# Fitting a minibinder to a DUF3558 domain-containing protein

How does a small protein grip a surface that mixes acidic side chains with aromatic rings and prolines? Covering a charge costs energy unless a polar partner replaces the lost water, while rings generally suit close, nonpolar packing. This site on a DUF3558 domain-containing protein from Streptomycetaceae poses both problems.

The target sequence: MAGGALIGCSARDASLSGDLNEDPILDAAQFPGSSQVSDPYNGCDEDDGFAYAGRTYDHPGSRADLIAHYRTTATQNGWQPDPSASTGGPHCFTRQKGHLTIHLSLHFPDTYNIPGEPQAKPSEYSIELTASHDGSAWC

The starting 81-residue binder: QELPVLYLKRDGNEVILVKKEEGELNPKPSEVKKLRIIAKSGIYDIVVNPVKDEKEFKRILNEVKVQARRRGIKVKVIDLN

Folding the sequences together gives this model.
């Protein structure tokens, strides 16, 4: 069988994840008054072979205001919203960079427990970019 | 030793992992996926009985993966066969 190394994560995916990690939307667009709750992260999803980069913040105010902030900020910075994003799911935006489709998504880590790990606070949010050279990334 | 079977479940606006309730039928091996959680505290395998809607399962799994990434935890889907 073709190995996961050929379909999974490559040096190109690692380089892409580094580029995503430098994108100013992850830092400059944070909701006012947010504080960072973990180190910046980046990597590659070995199951589907896409690069990712992200941040996690703790926000003041309401989740609704946070969501509105990212809707406004992303579109002002050239991201196209995905109108099919469902209630309760991550909010998603896309942007093209050459042949790459880059996805920006907002996530709420308090929505589930990882066994053996502390539960996230309701005020935490993660903002993440994903992309792949073979088009396997999604929102 | 038999691994616990966990369900991915939406509770209001939350996604939770729940243990199988007593009296529920065990799924066939072809109906389950195994998640490998790789954390600093250890490597754990969890058997997950995915929902029938593949799109919803992938969405829920992605939320689990995003939450894991922020902690340096890797989550992988393991095919048992």
């Amino acid at each position: 069988m073709a190995g996961g190394a050929l379909i999974g994560c490559s040096a190109r995916d690692a380089s892409l994840s580094g580029d995503l990690n430098e994108d100013p939307i992850l830092d400059a667009a944070q909701f006012p008054g947010s504080s960072q709750v973990s180190d910046p992260y980046n990597g590659c999803d070995e199951d589907d072979g896409f690069a990712y980069a992200g941040r996690t913040y703790d926000h003041p105010g309401s989740r609704a205001d946070l969501i509105a902030h990212y809707r406004t900020t992303a579109t002002q910075n050239g991201w196209q919203p995905d109108p099919s994003a469902s209630t309760g799911g991550p909010h998603c935006f896309t942007r093209q960079k050459g042949h790459l489709t880059i996805h920006l998504s907002l996530h709420f880590p308090d929505t589930y427990n990882i066994p053996g790990e502390p539960q996230a606070k309701p005020s935490e949010y993660s903002i993440e970019l994903t992309a792949s050279h073979d088009g396997s990334a999604w929102c | 030793q038999e691994l616990p079977v966990l369900y991915l479940k939406r509770d209001g606006n939350e996604v939770i992992l729940v243990k199988k309730e007593e009296g529920e039928l065990n799924p066939k091996p072809s109906e389950v996926k195994k998640l490998r959680i790789i954390a600093k505290s250890g490597i754990y395998d969890i058997v997950v009985n995915p929902v029938k809607d593949e799109k919803e399962f992938k969405r829920i799994l992605n939320e689990v993966k995003v939450q894991a990434r922020r902690r340096g935890i890797k989550v992988k889907v393991i095919d048992l066969n």

Every structure here is predicted, and each change's effect is inferred by computation rather than measured. Each step is compared with the template, the best design so far, and its changes carry forward only if they improve on it.

## I46E and R70H

What follows from I46E in a loop and R70H in helix 2? Predicted binding stays about level. His70 keeps arginine's packing against target Tyr41 and Thr56 but loses Pro109 and the Glu124 salt bridge, while binder Glu46 only grazes target Asn113. That bridge may be dispensable.

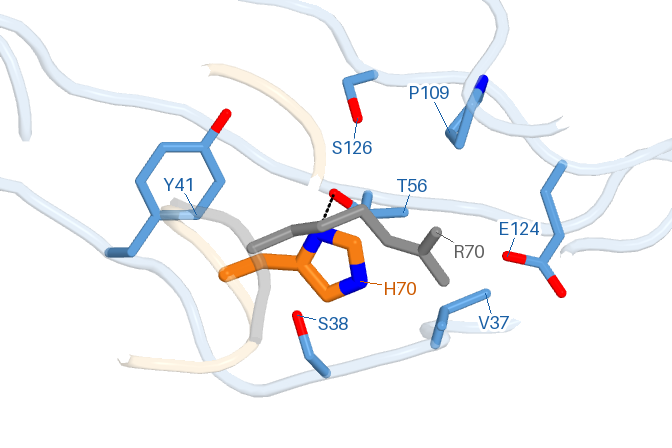
R70H, old side chain gray and new orange, with target residues including Tyr41, Thr56 and Glu124 in blue. In every panel, a dashed line is a polar contact in that particular model; some don't hold up in repeat predictions, and the text doesn't count them.

## V66K and Q67W

How does helix 2 take V66K and Q67W? The pair underperforms in silico. Both keep their old partners, with Lys66 adding a hydrogen bond to target Ser105 and Trp67 bonding to the target backbone. However, the binder shifts and its Glu63 loses target His107, perhaps to accommodate the larger side chains.

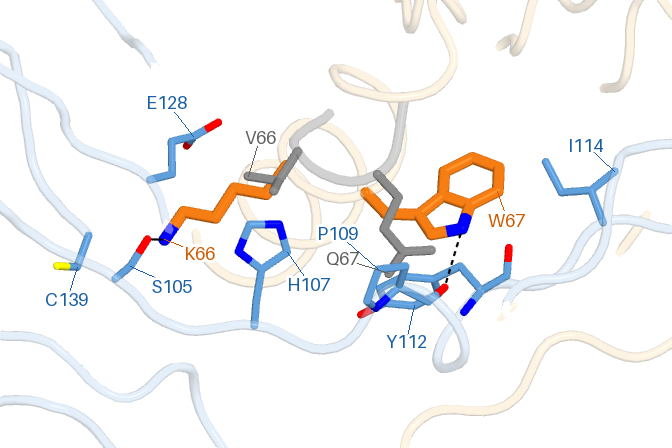
V66K and Q67W with target Ser105, His107, Pro109 and Tyr112.

## L17K

Does L17K, a new charge on strand 2, matter? It is expected to make little difference. Neither leucine nor lysine holds a steady contact with the target here.

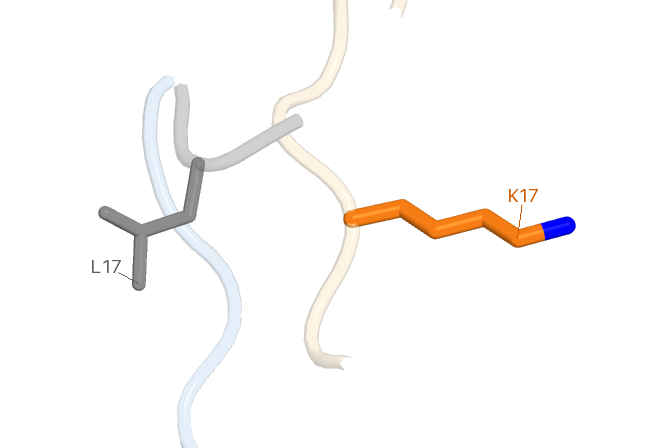
L17K, with the old binder laid onto the new pose and no target residue close enough to draw.

## A39I and V75H

What about A39I in a loop and V75H on strand 4? The variant performs much like the template in silico. Both positions stay peripheral: 39 brushes target Ile114 instead of Glu117, and 75 still skims target Asp47.

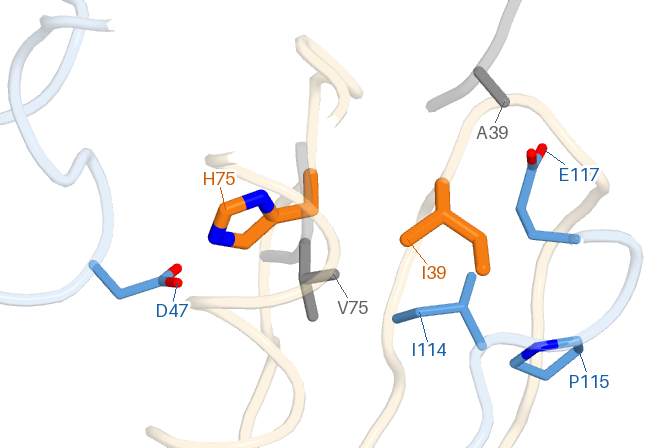
A39I and V75H with target Asp47, Ile114 and Glu117.

## K9I

What happens when K9I removes a charge from strand 1? The result is expected to be a stronger binder and becomes the template. Neither side chain steadily touches the target, but binder Leu6 now packs against target Ile114 and Pro115, and binder Lys19 against Pro115. Isoleucine favors strands, so it may act indirectly by steadying the sheet.

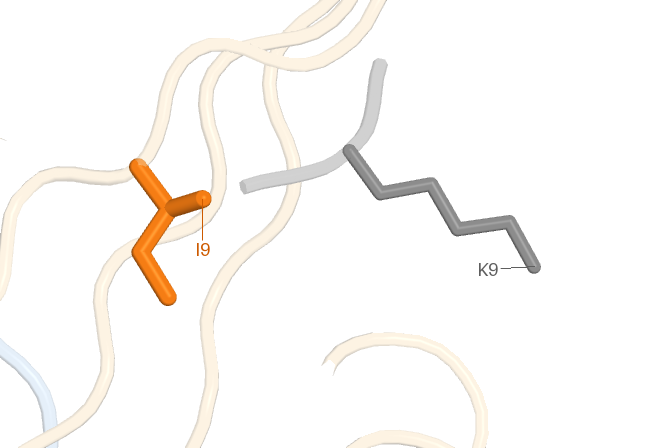
K9I, with the old binder laid onto the new pose and no target residue within drawing range.

## I46T and V77A

How do two smaller side chains, I46T in a loop and V77A on strand 4, fare? They are expected to neither help nor hurt. Their faint contacts with target Pro115 and Asp47 vanish, and Pro115 trades binder Leu6 and Leu17 for Leu8 and Arg10.

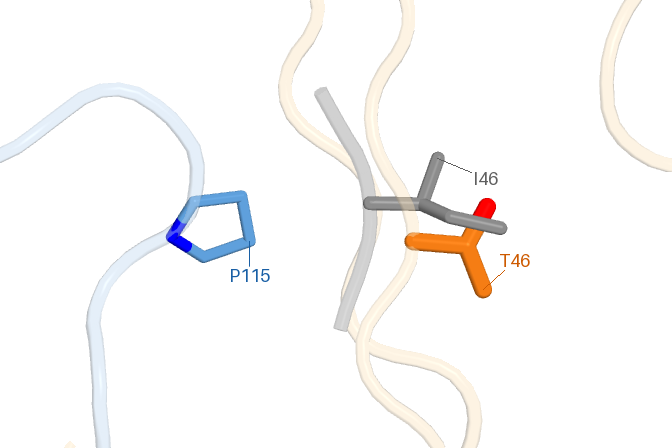
I46T beside target Pro115.

## L6K, K19L and R69Q

What comes of L6K and K19L in the sheet with R69Q in helix 2? This is expected to be a far weaker binder. Arg69 lay against target Tyr41, Phe50 and Tyr52 while pairing with Asp45 and Glu128; neutral glutamine makes only glancing contacts. Binder positions 6 and 19 also release target Pro115, and the pose moves, so several losses could contribute.

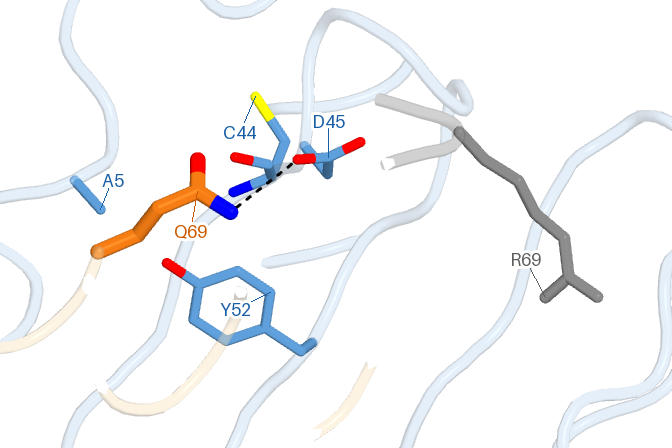
R69Q near target Asp45 and Tyr52, with the old binder laid onto the new pose.

## R71F

What does R71F do in helix 2? The prediction hardly moves. Phenylalanine still rests against target Glu117, giving up arginine's salt bridge to it and a hydrogen bond to the Pro118 backbone. Packing may be enough here.

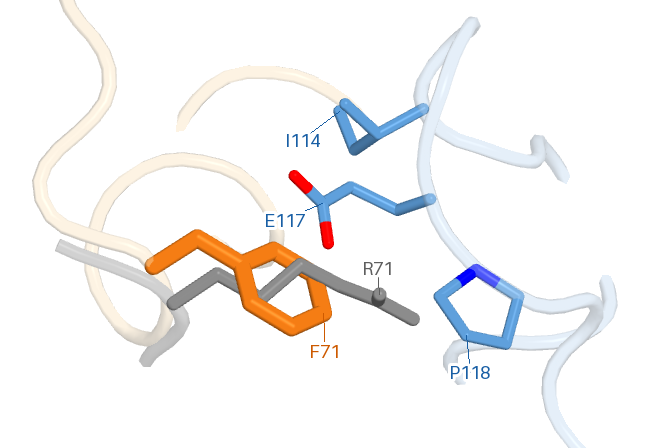
R71F with target Ile114, Glu117 and Pro118.

## R59M, I60V and Q67Y

How does helix 2 respond to R59M, I60V and Q67Y? Together they are expected to hurt. Position 59 stays marginal, and the shorter Val60 loses target Tyr112. Tyr67 leaves target Pro109 and hydrogen-bonds to Glu117, possibly competing with binder Arg71, which loses its packing there.

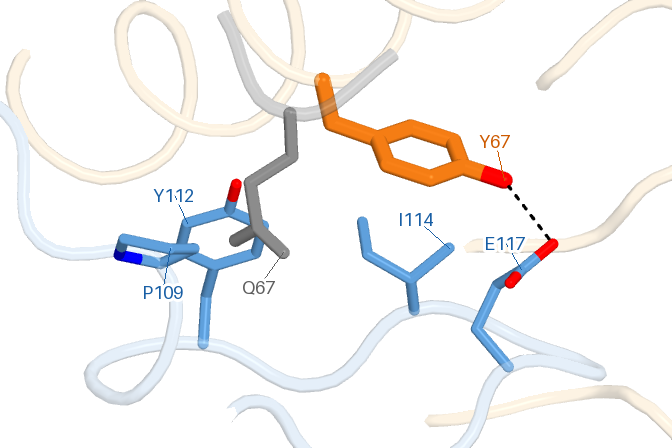
Q67Y among target Pro109, Tyr112, Ile114 and Glu117.

## L17E, D45W and I73M

What if L17E on strand 2 joins the loop changes D45W and I73M? The trio underperforms by a wide margin in silico. Met73 adds target Ile114, but binder positions 17, 19, 45 and 47 all lose their packing on target Pro115. Uncovering that ring is a plausible cause.

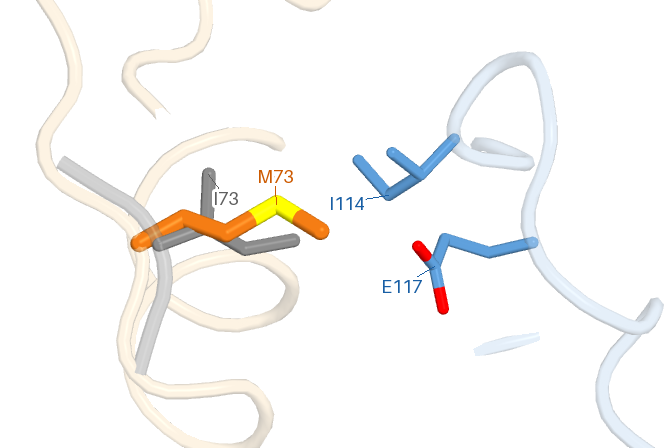
I73M with target Ile114 and Glu117.

## L8I and V47E

Where do L8I on strand 1 and V47E on strand 3 lead? The variant outperforms the template in silico and replaces it. Position 8 still lacks a steady partner, Glu47 keeps target Pro115 but loses Asn113, and binder Val77 settles against target Asp47. These contacts do not clearly explain the gain.

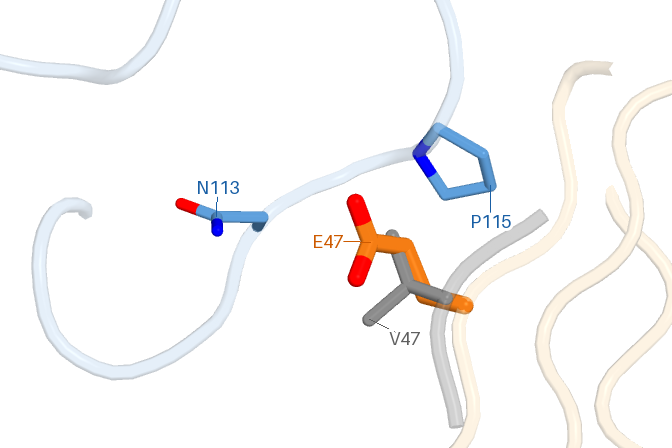
V47E beside target Asn113 and Pro115.

## E47I

Does making that strand 3 position nonpolar with E47I matter? Predicted binding is about the same, so glutamate stays. Isoleucine touches target Asn113 as well as Pro115. The tie suggests that the previous gain did not depend on the charge.

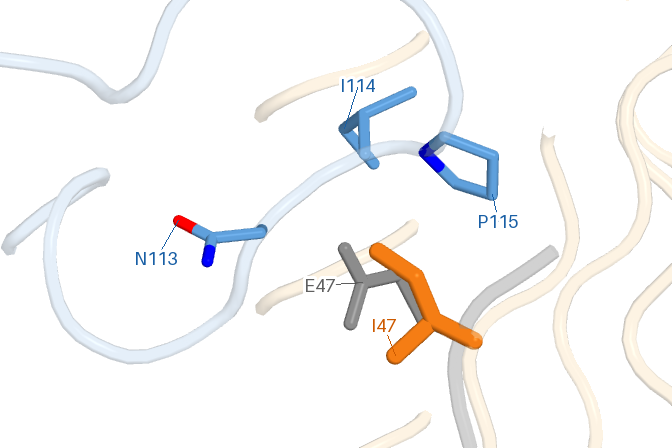
E47I with target Asn113, Ile114 and Pro115.

## L17M, E63H and R70K

How about L17M on strand 2 with E63H and R70K in helix 2? The design is expected to be a weaker binder. Met17 keeps target Pro115, but His63 lacks glutamate's hydrogen bond to target His107. Lys70 retains the salt bridge to target Glu124 while losing Tyr41 and Pro109. Either helix change could be responsible.

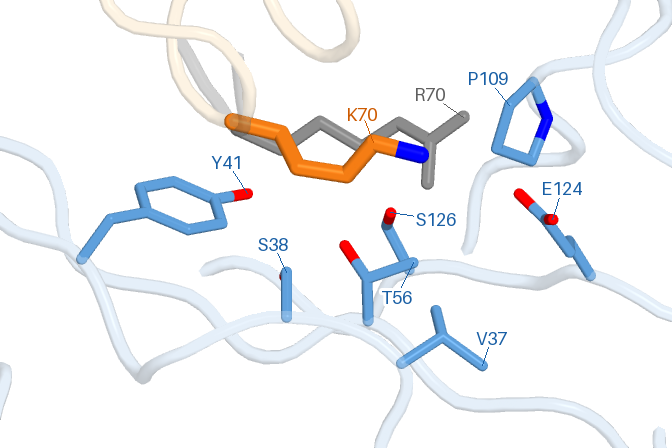
R70K with target Tyr41, Thr56, Pro109 and Glu124.

## Q67Y and R69V

What do Q67Y and R69V do to helix 2? They are expected to hurt severely. The binder cannot be placed reliably, so its new contacts are unknown. In the template, Gln67 hydrogen-bonds to the target backbone at Pro109 and Tyr112, and Arg69 forms salt bridges that valine cannot.

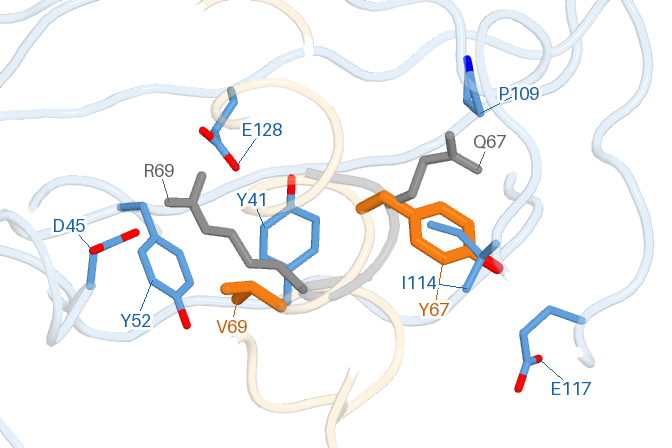
Q67Y and R69V laid onto the earlier design's pose, near target Asp45, Tyr52, Pro109 and Glu128.

## I8F, Y44G and N49Y

What results from I8F and N49Y in the sheet, plus Y44G in a loop? The combination is expected to help, and all three carry forward. Phe8 reaches target Tyr112 and Pro115, where isoleucine had no steady contact. Tyr49 packs against target Tyr112, which asparagine only brushed, and hydrogen-bonds to the Asn113 backbone. Gly44 grazes target Gly116, and binder Arg10 engages Pro115 and Glu117. Fuller coverage of this target loop may explain the gain, though no change is tested alone.

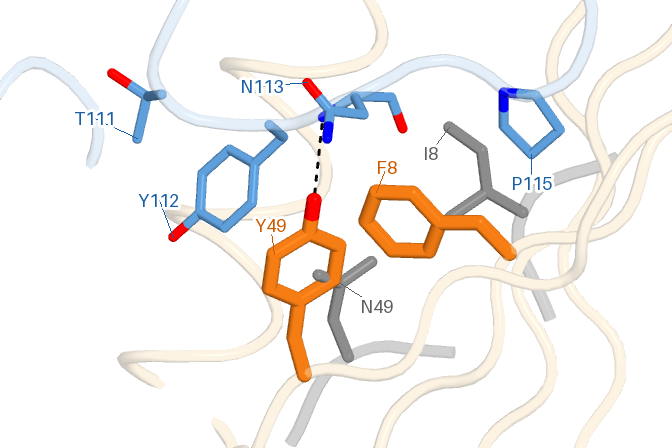
I8F and N49Y with target Tyr112, Asn113 and Pro115.

## Y49E and I60L

How do Y49E on strand 3 and I60L in helix 2 compare? They underperform in silico. Leu60 preserves the packing against target Tyr112, but Glu49 scarcely reaches it, and binder Phe8 loses both Tyr112 and Pro115. The two binder rings may support each other.

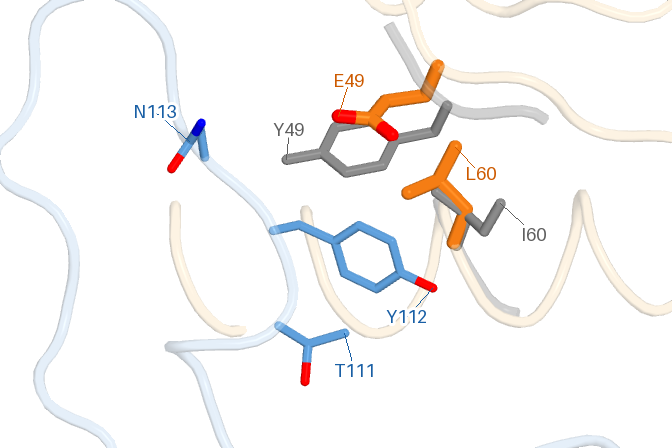
Y49E and I60L near target Thr111, Tyr112 and Asn113.

## R59V, Q67K and R69V

What is the effect of R59V, Q67K and R69V in helix 2? A much weaker binder is expected. Val59 loses arginine's hydrogen bond to target Tyr112, while Lys67 keeps glutamine's bonds to the target backbone. Val69 retains only target Tyr52, and the binder shifts. The lost salt bridges at 69 are again a likely contributor.

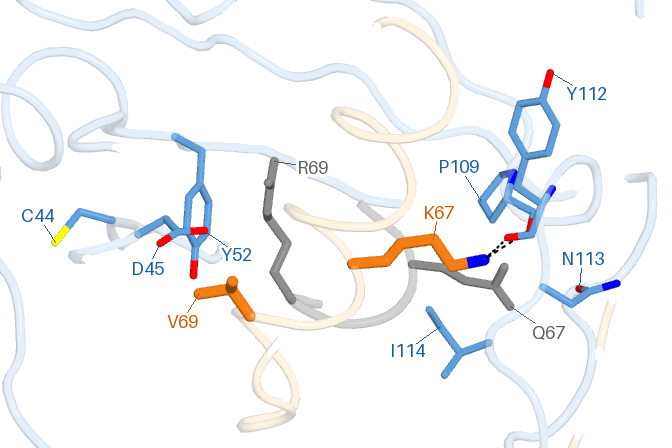
Q67K and R69V with target Asp45, Tyr52, Pro109 and Tyr112.

## What this target wants

The best design carries L8F, K9I, Y44G, V47E and N49Y relative to the start, which it far outperforms in silico, and its predicted interface is confident.

Its sequence: QELPVLYFIRDGNEVILVKKEEGELNPKPSEVKKLRIIAKSGIGDIEVYPVKDEKEFKRILNEVKVQARRRGIKVKVIDLN

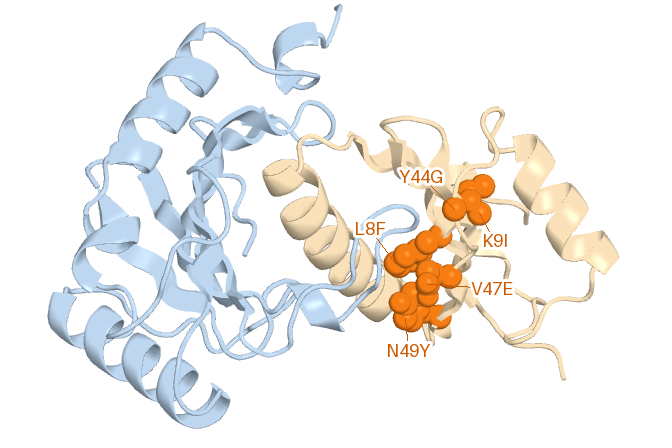
The final complex, target pale blue and binder pale orange, with side chains that differ from the start as orange spheres.

The predictions favor a helix 2 that meets the target's acids with long, positive side chains. Binder Arg69 appears central, pairing with target Asp45 and Glu128 amid aromatic rings. Every variant replacing it fares far worse, though each carries other changes too. Binder Lys65 adds salt bridges, Glu63 bonds to target His107, and Gln67 to the target backbone. Binder positions 70 and 71 seem more tolerant, accepting histidine and phenylalanine respectively.

On the binder's sheet, the predictions favor isoleucine at 9 and aromatic rings at 8 and 49, which join Arg10 in covering the target loop from Tyr112 to Glu117. Position 47 accepts glutamate or isoleucine. They disfavor combinations that shorten and neutralize binder Arg69, put a bulky ring at 67, or leave target Pro115 uncovered.